# A minibinder against a VOC family protein

The target, a VOC family protein from Spirosomataceae: MKQLFTGLLIFTILQVSAHVTQGQTRLGVVRCNYVALSVKDLTASLPFYSNVLGLNVVAVPAALAASQAWFDVGGGQQIRLVEGRSETNSAKSENTSISLMVSSLRLAEQQLRQRNVSVSRQNGPSGKPILLVNDPDGYQIELSEGKIKTESPGFLQSAAKTLWKSITTVE

The starting minibinder, 69 residues long: DDSDEEARLILLLLRAAGFRVRVRERVEDVRDINGRRMRLRMTPFYYEDENGNEYVYPYYAFEYDDDDQ

Modelled complex:
């Protein structure tokens, strides 16, 4: 009987404490859809994002196509480049970074070095290796290795999949 | 070259999916991250969705100039 009252009291205190600490409704964020990056010169950024990083393009509303380029980064998420930045490497944007997962950090490093891209290898906070590379505007791209099931269809199958995703995800 | 064939395949795929597609190829001189000159071939595929909204699917191909090789 004493243990039952003690357990009930503890349960009641935990319920009251949880209620008090949640005195406001949460906004309900569930995921990130995209990050928009202001760039000085879109044509200078395209070789880096489309060629060096090899990101798949996403269809853009025609009204935006002259000043924006959209890229798929997996999971329904995007990087969007928006031309309009007046300067590169501003002191405040130097602390802006994006983390991307790659299937092989060794191959990514090899590809970056073969293109003579300046890359820094470091240990991340978890002790696992990461690569750091800067885009033309000074945005830092962090690369870390993750497990992804690799499907290697030919160009046609990859192009059709990319087009389908691009067409179906543009609002 | 290979980039022309890829652009033609994208056009065929879009038309096979039932889209009305306009194409307007452009070529620009650009520089890579190291300042090395390269040529950017842009092949924008303009199409409309079922609501009449117009979109661009851009195809980018990059070629280095051979004068630095």
């Amino acid at each position: 009987m004493k243990q039952l009252f003690t357990g009930l009291l503890i349960f009641t205190i935990l319920q009251v404490s949880a209620h008090v600490t949640q005195g406001q409704t949460r906004l309900g964020v569930v995921r990130c859809n995209y990050v928009a990056l202001s760039v000085k010169d879109l044509t200078a950024s395209l070789p880096f994002y489309s060629n060096v990083l090899g990101l798949n393009v996403v269809a853009v509303p025609a009204a935006l196509a002259a000043s924006q380029a959209w890229f798929d980064v997996g999971g329904g998420q995007q990087i969007r480049l928006v031309e309009g930045r007046s300067e590169t490497n501003s002191a405040k944007s130097e602390n802006t970074s994006i983390s991307l997962m790659v299937s092989s950090l060794r191959l990514a490093e090899q590809q970056l070095r073969q293109r003579n891209v300046s890359v820094s290898r470091q240990n991340g906070p978890s002790g696992k290796p990461i690569l750091l590379v800067n885009d033309p505007d000074g945005y830092q791209i962090e690369l870390s290795e993750g497990k992804i099931k690799t499907e290697s269809p030919g160009f046609l199958q990859s192009a059709a999949k990319t087009l389908w995703k691009s067409i179906t995800t543009v609002e | 070259d290979d980039s022309d064939e890829e652009a033609r395949l994208i056009l065929l795929l879009l038309r096979a999916a039932g889209f009305r597609v306009r194409v307007r190829e452009r070529v620009e001189d650009v520089r890579d991250i190291n300042g090395r000159r390269m040529r950017l071939r842009m092949t924008p595929f303009y199409y409309e969705d079922e609501n009449g909204n117009e979109y661009v699917y851009p195809y980018y191909a990059f070629e280095y100039d051979d004068d630095d090789q």

The site was largely hydrophobic. The binder's third strand ran along a target loop, making backbone hydrogen bonds to target V60 and A62, and continued onto the target helix bearing L46 and P47. The binder's helix lay against target F155, L156, A160 and L163, while a binder loop reached toward target R115, N116 and P136.

All structures and binding effects described here were computed, and none was measured. Each trial was built on, and compared with, the best design so far, called the reference.

## The binder loop and nearby strands

The first trial combined I33Y and V56S, and the binder ended up with better predicted binding. In the binder loop, isoleucine had touched only target P136, whereas tyrosine also reached P47, F48, V52 and V117. On the third strand, serine kept the backbone bond to target V60 but gave up valine's packing on target A62 and A65. The ring's wider hydrophobic coverage plausibly outweighed that loss, though neither change was tested alone. Both entered the reference.

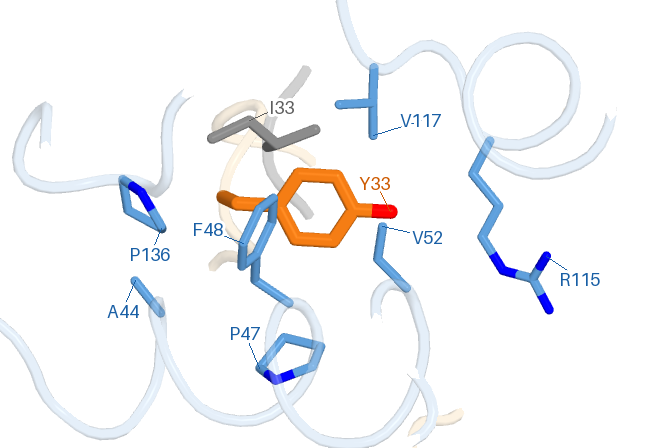
I33Y near target P47, F48, V52, V117 and P136, with the old side chain gray, the new one orange and target residues blue. Throughout, dashed lines are the polar contacts of just the one model drawn; a bond that most other predictions lack is treated as absent in the text.

E28K, on the first strand, gave what was predicted to be a far worse binder. Glutamate had only grazed target T43; lysine packed against it, while binder Y33 lost target P136. These small shifts did not readily explain so large a drop.

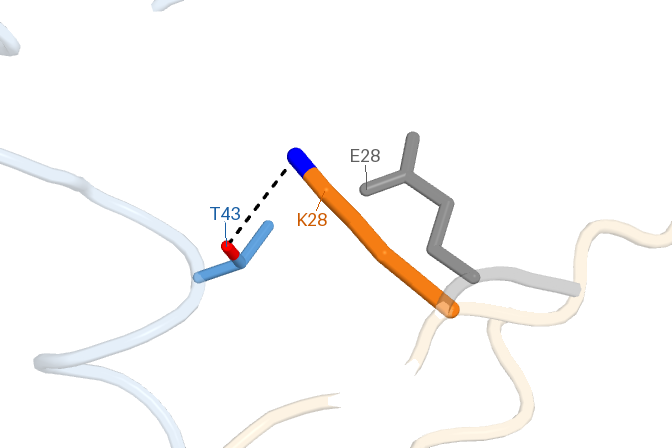
E28K beside target T43.

Predicted binding after Y33W and Y47M deteriorated sharply. Tryptophan gained target N51 and R115, including a hydrogen bond to the R115 backbone, but lost F48 and P136. On the second strand, methionine exchanged tyrosine's contact with target A59 for one with I167. Binder L13 and L40 also lost target L163 and T43, respectively. The larger ring may have fitted less well, but its effect could not be separated from that of Y47M.

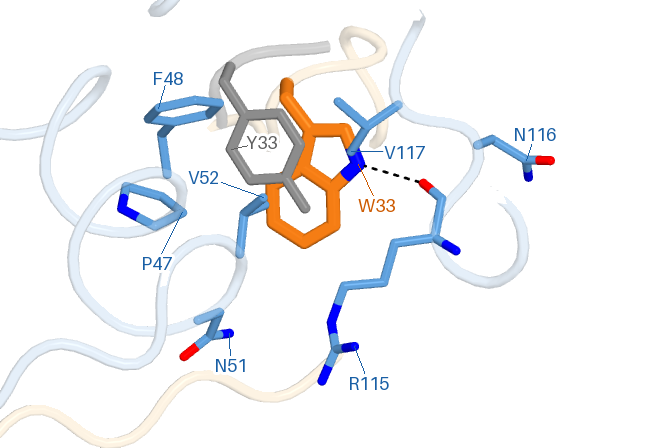
Y33W among target P47, F48, N51, V52, R115 and V117.

## Along the third strand

With N34Q, E54D, Y55P and Y60F, the binder ended up far worse in predicted binding. It could not be placed reliably on the target, so only the old contacts offered clues. Binder N34 had bonded to the backbone of target N116, E54 had paired with target A62, Y55 had covered target V60, P61 and V170, and Y60 had rested on target L46 and V57. Proline lacks an amide hydrogen and suits strands poorly, making it one suspect among the four.

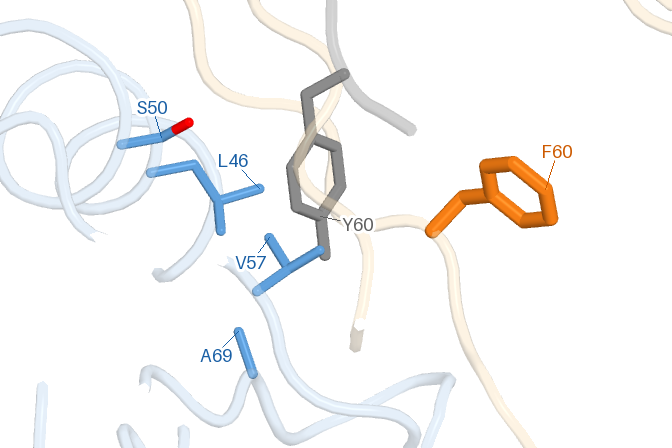
Y60F, laid onto the reference pose, near target L46, S50, V57 and A69.

The combination of F19L, S56G, Y57H and F62L was also expected to make a much poorer binder, and no trustworthy complex emerged. Binder F19 had touched target I167; Y57 had bridged target V57, A59, L163 and S166; and F62 had covered target L46, P47, S50 and N51. Shrinking all three could have thinned the packing, while glycine may have loosened the strand where it paired with target V60.

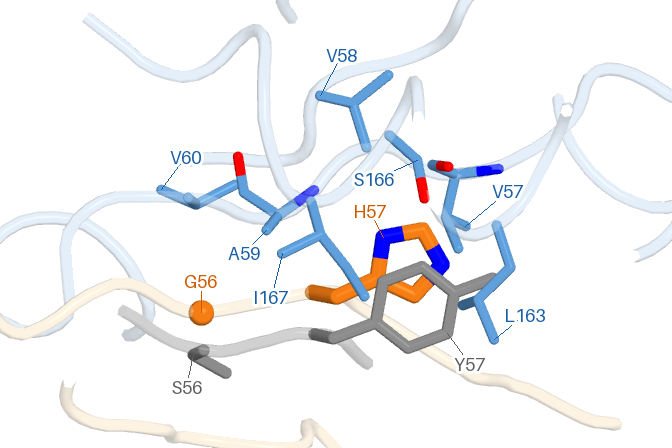
Y57H and S56G, overlaid on the reference pose, near target V57, A59, V60, L163 and S166.

Computed binding after P58M alone fell steeply. Proline had sat against target V57, and the variant had no dependable placement. Since methionine is also hydrophobic, the position may have needed proline's compact shape or its restraint on the backbone.

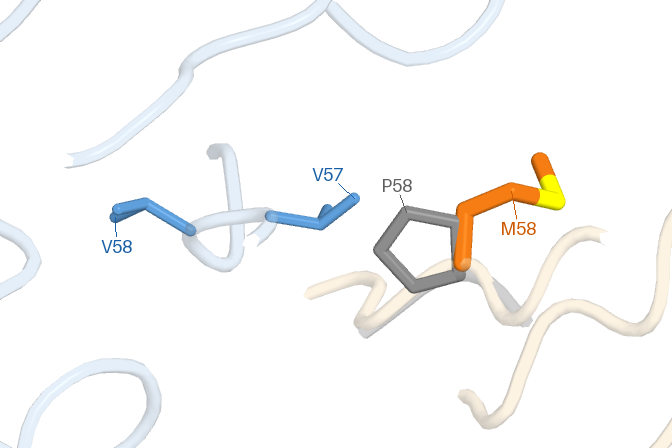
P58M beside target V57 and V58.

As for Y55D, the binder ended up with far weaker predicted binding, and its position on the target was uncertain. A short, charged side chain had replaced the ring lying on target V60, P61 and V170. Aspartate would cover little of that nonpolar patch and would be costly to bury there.

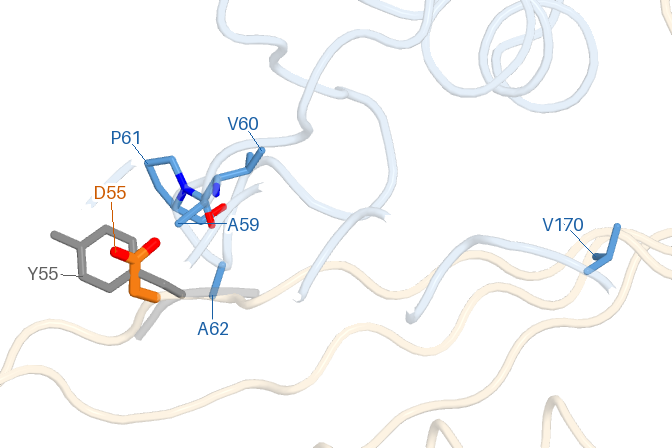
Y55D near target V60, P61 and V170.

## The loop and the face of the sheet

Y33L, Y55A, S56V and Y57K together made a much worse binder by prediction, with no convincing arrangement of the complex. Valine merely restored the starting residue. The other changes removed tyrosines from three target patches, around F48, P61 and L163, so lost aromatic packing was a reasonable explanation, though no single change could be blamed.

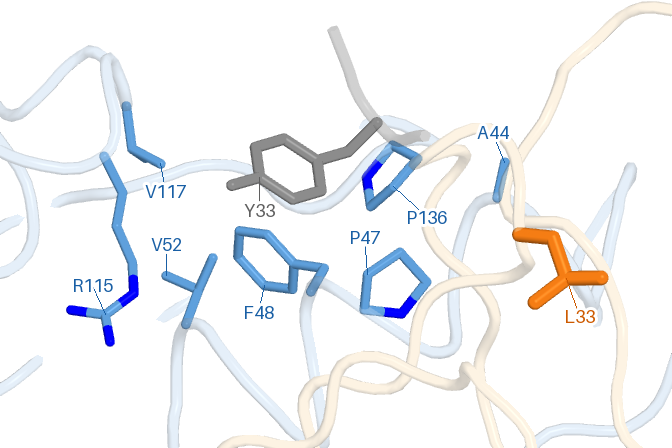
Y33L, placed on the reference pose, among target P47, F48, V52, V117 and P136.

Modelled binding after S56K and Y60I deteriorated greatly, and the new contacts could not be established. Serine had bonded to target V60 through its backbone, which lysine could in principle also do. The long charged side chain may have been awkward there, or branched isoleucine may have failed to replace the flat ring on target L46 and V57.

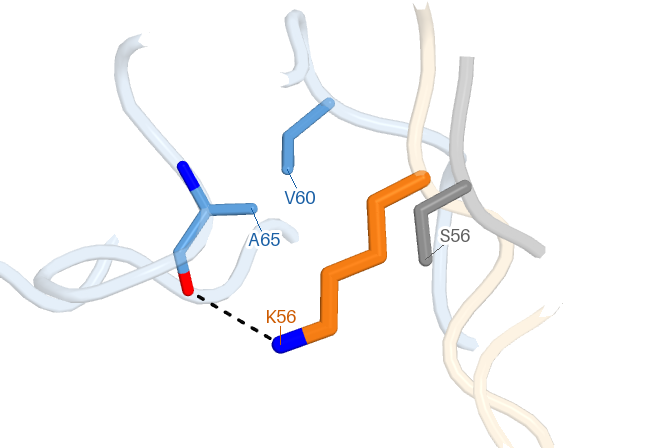
S56K beside target V60 and A65.

With Y33E and F62H, the binder ended up much weaker in the prediction and lacked a well-defined binding mode. Both original rings had touched target P47, with binder Y33 extending to target F48 and F62 to target L46. More polar replacements probably suited these hydrophobic surfaces poorly.

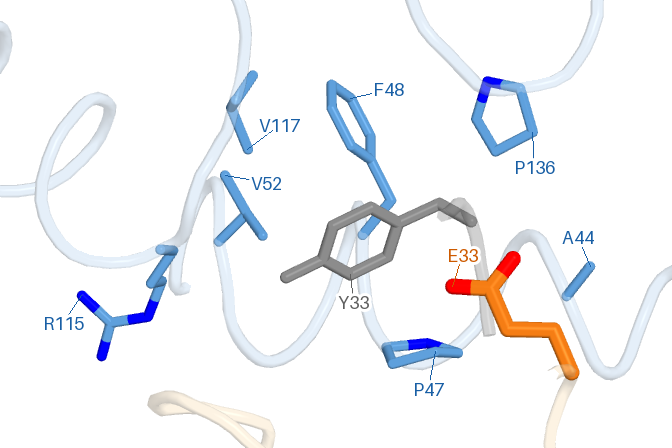
Y33E, laid onto the reference pose, near target P47, F48, V52, V117 and P136.

E28H with S56Q was predicted to be a far worse binder, again without a reliable placement. The old residues had offered only a glancing touch on target T43 and a backbone bond to target V60, which left the size of the loss unexplained.

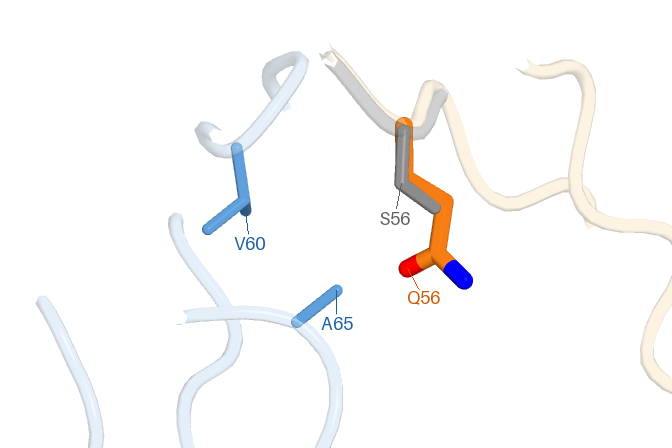
S56Q beside target V60 and A65.

Predicted binding after E54T declined, though less severely. Threonine preserved the third strand's backbone bond to target A62 but lost glutamate's packing on that residue, and binder Y33 lost target P136. The side chain therefore seemed to contribute something beyond strand pairing.

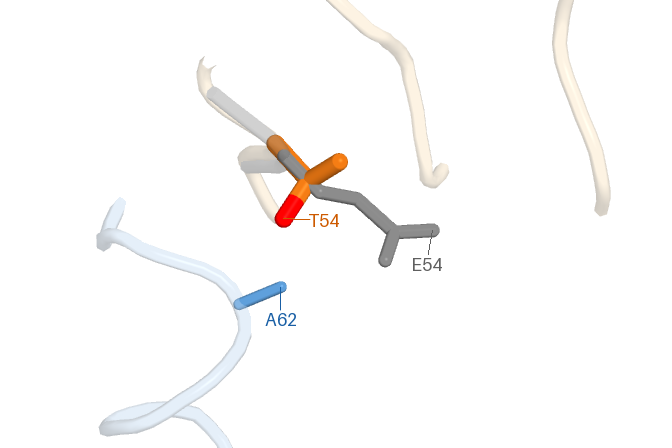
E54T beside target A62.

## Across the first and second strands

As for Y33W with Y46W, the binder ended up far worse in computed binding. Binder W33 again traded target F48 and P136 for N51 and R115. On the second strand, W46 kept target A62 and added A65. Binder N34 gained packing on target N116, while V30 and L40 both lost target T43. This second setback with W33 suggested that tyrosine fitted better, although tryptophan was never tested alone.

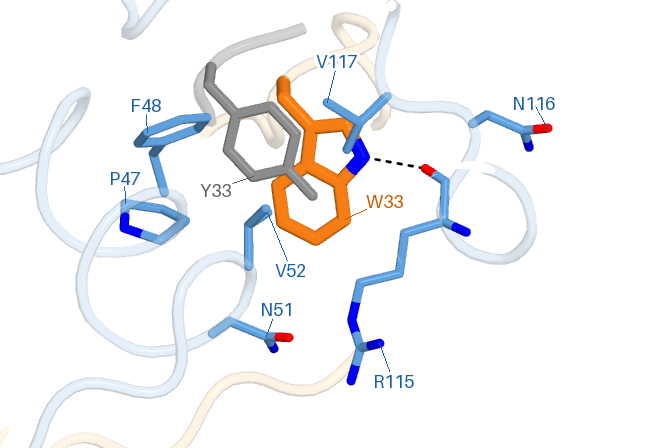
Y33W near target P47, F48, N51, R115 and N116.

V30I, S56E, Y60F and Y64R yielded a much poorer predicted binder, whose contacts could not be assigned. Binder V30 had rested on target T43, S56 had paired with target V60, Y60 had covered target L46 and V57, and Y64, in a loop, had brushed target P47. The two new charges, the added bulk or the missing Y60 hydroxyl could each have mattered.

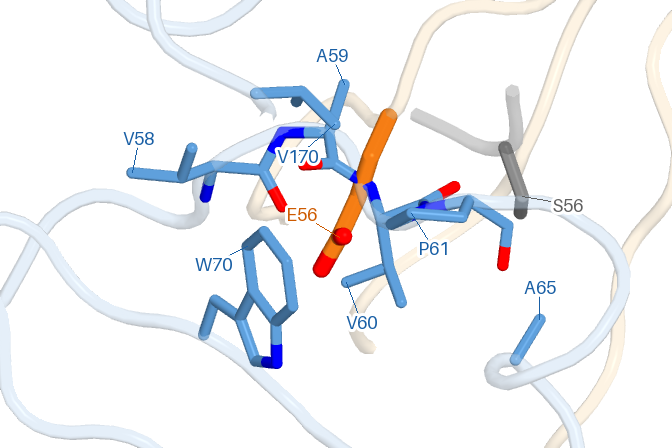
S56E, overlaid on the reference pose, near target V58, V60, A65 and W70.

Predicted binding after V30G, M38L, M42R and Y55M improved. Glycine nearly withdrew from target T43, but L38 on the second strand reached that residue while retaining target P47, and binder E28 gained a hydrogen bond to T43. Binder M42 had made no steady contact, whereas arginine skimmed target L42, T43, L46, A65 and A66. Binder M55 held on to target V60 and P61 and exchanged V170 for A59, consistent with a flexible hydrophobic chain standing in for the ring. No change could be credited individually, and all four entered the reference.

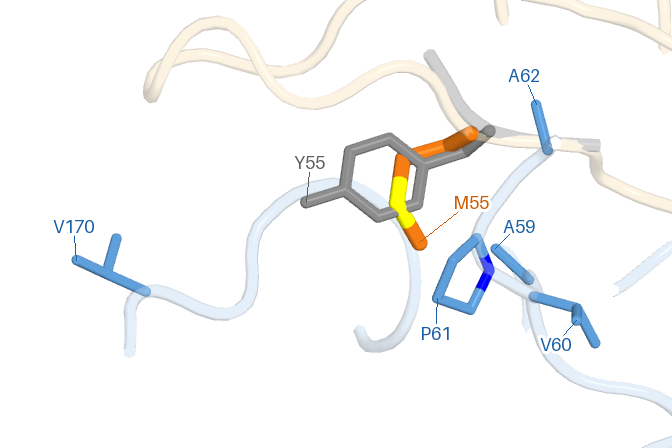
Y55M near target A59, V60, P61 and V170.

P44F, on the second strand, gave what was expected to be a better binder. Proline had lacked any lasting target contact, while phenylalanine reached target A65. Binder L40 gained target L46, Y60 gained target A69, and R42 formed a hydrogen bond to the backbone of target A66. Against this, binder E28 lost its bond to target T43 and Y47 lost target I167. The ring may have filled a gap, and removing proline may have let the sheet settle closer. The change was kept.

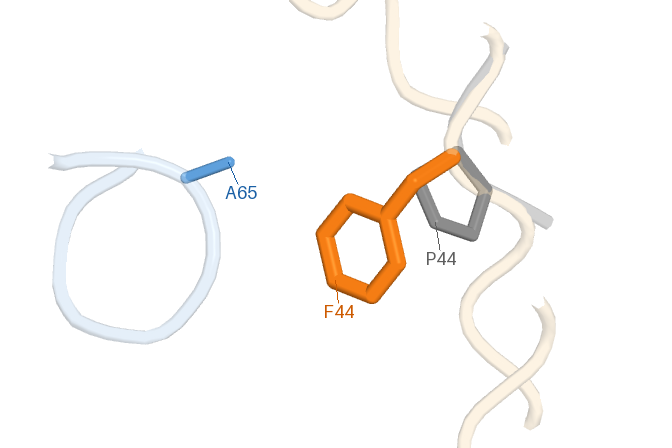
P44F beside target A65.

## The whole interface

The best design carried V30G, I33Y, M38L, M42R, P44F, Y55M and V56S, and was predicted to bind far better than the start, with a confidently modelled interface.

Its sequence: DDSDEEARLILLLLRAAGFRVRVRERVEDGRDYNGRRLRLRRTFFYYEDENGNEMSYPYYAFEYDDDDQ

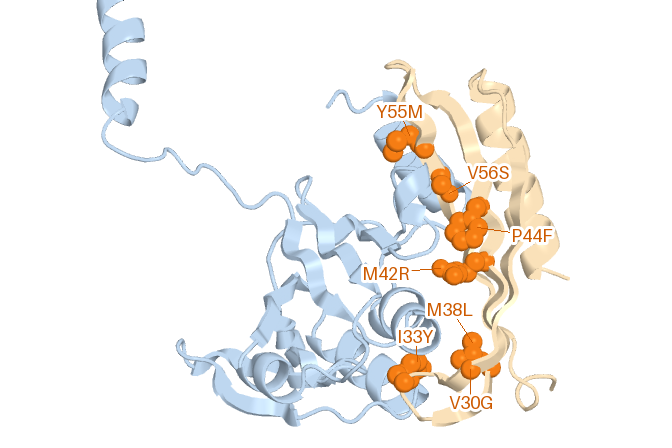
The final complex, with the target pale blue, the binder pale orange and side chains that differ from the start as orange spheres.

The predictions favored a paired strand surrounded by hydrophobic packing. Binder E54 and S56 supplied the backbone bonds to target A62 and V60, with a sizeable side chain, methionine or tyrosine, between them to cover target V60 and P61. Binder P58 and the rings of Y57, Y60 and F62 continued that surface, although those rings were only ever changed in combinations. In the binder loop, tyrosine was favored at 33, spanning target P47, F48, V52, V117 and P136, beside the hydrogen bonds of N34. The second strand offered an aromatic ring at 44, leucines at 38 and 40, and a hydrogen-bonding arginine at 42. The binder helix's aliphatic L9, I10, L13 and L14 completed the interface but were never varied.

The single changes argued against aspartate at binder position 55, methionine in place of P58, lysine at 28 and, less strongly, threonine at 54. More tentatively, the combinations argued against replacing Y33, putting glycine or long polar side chains at 56, and stripping the aromatic rings from 57, 60 and 62.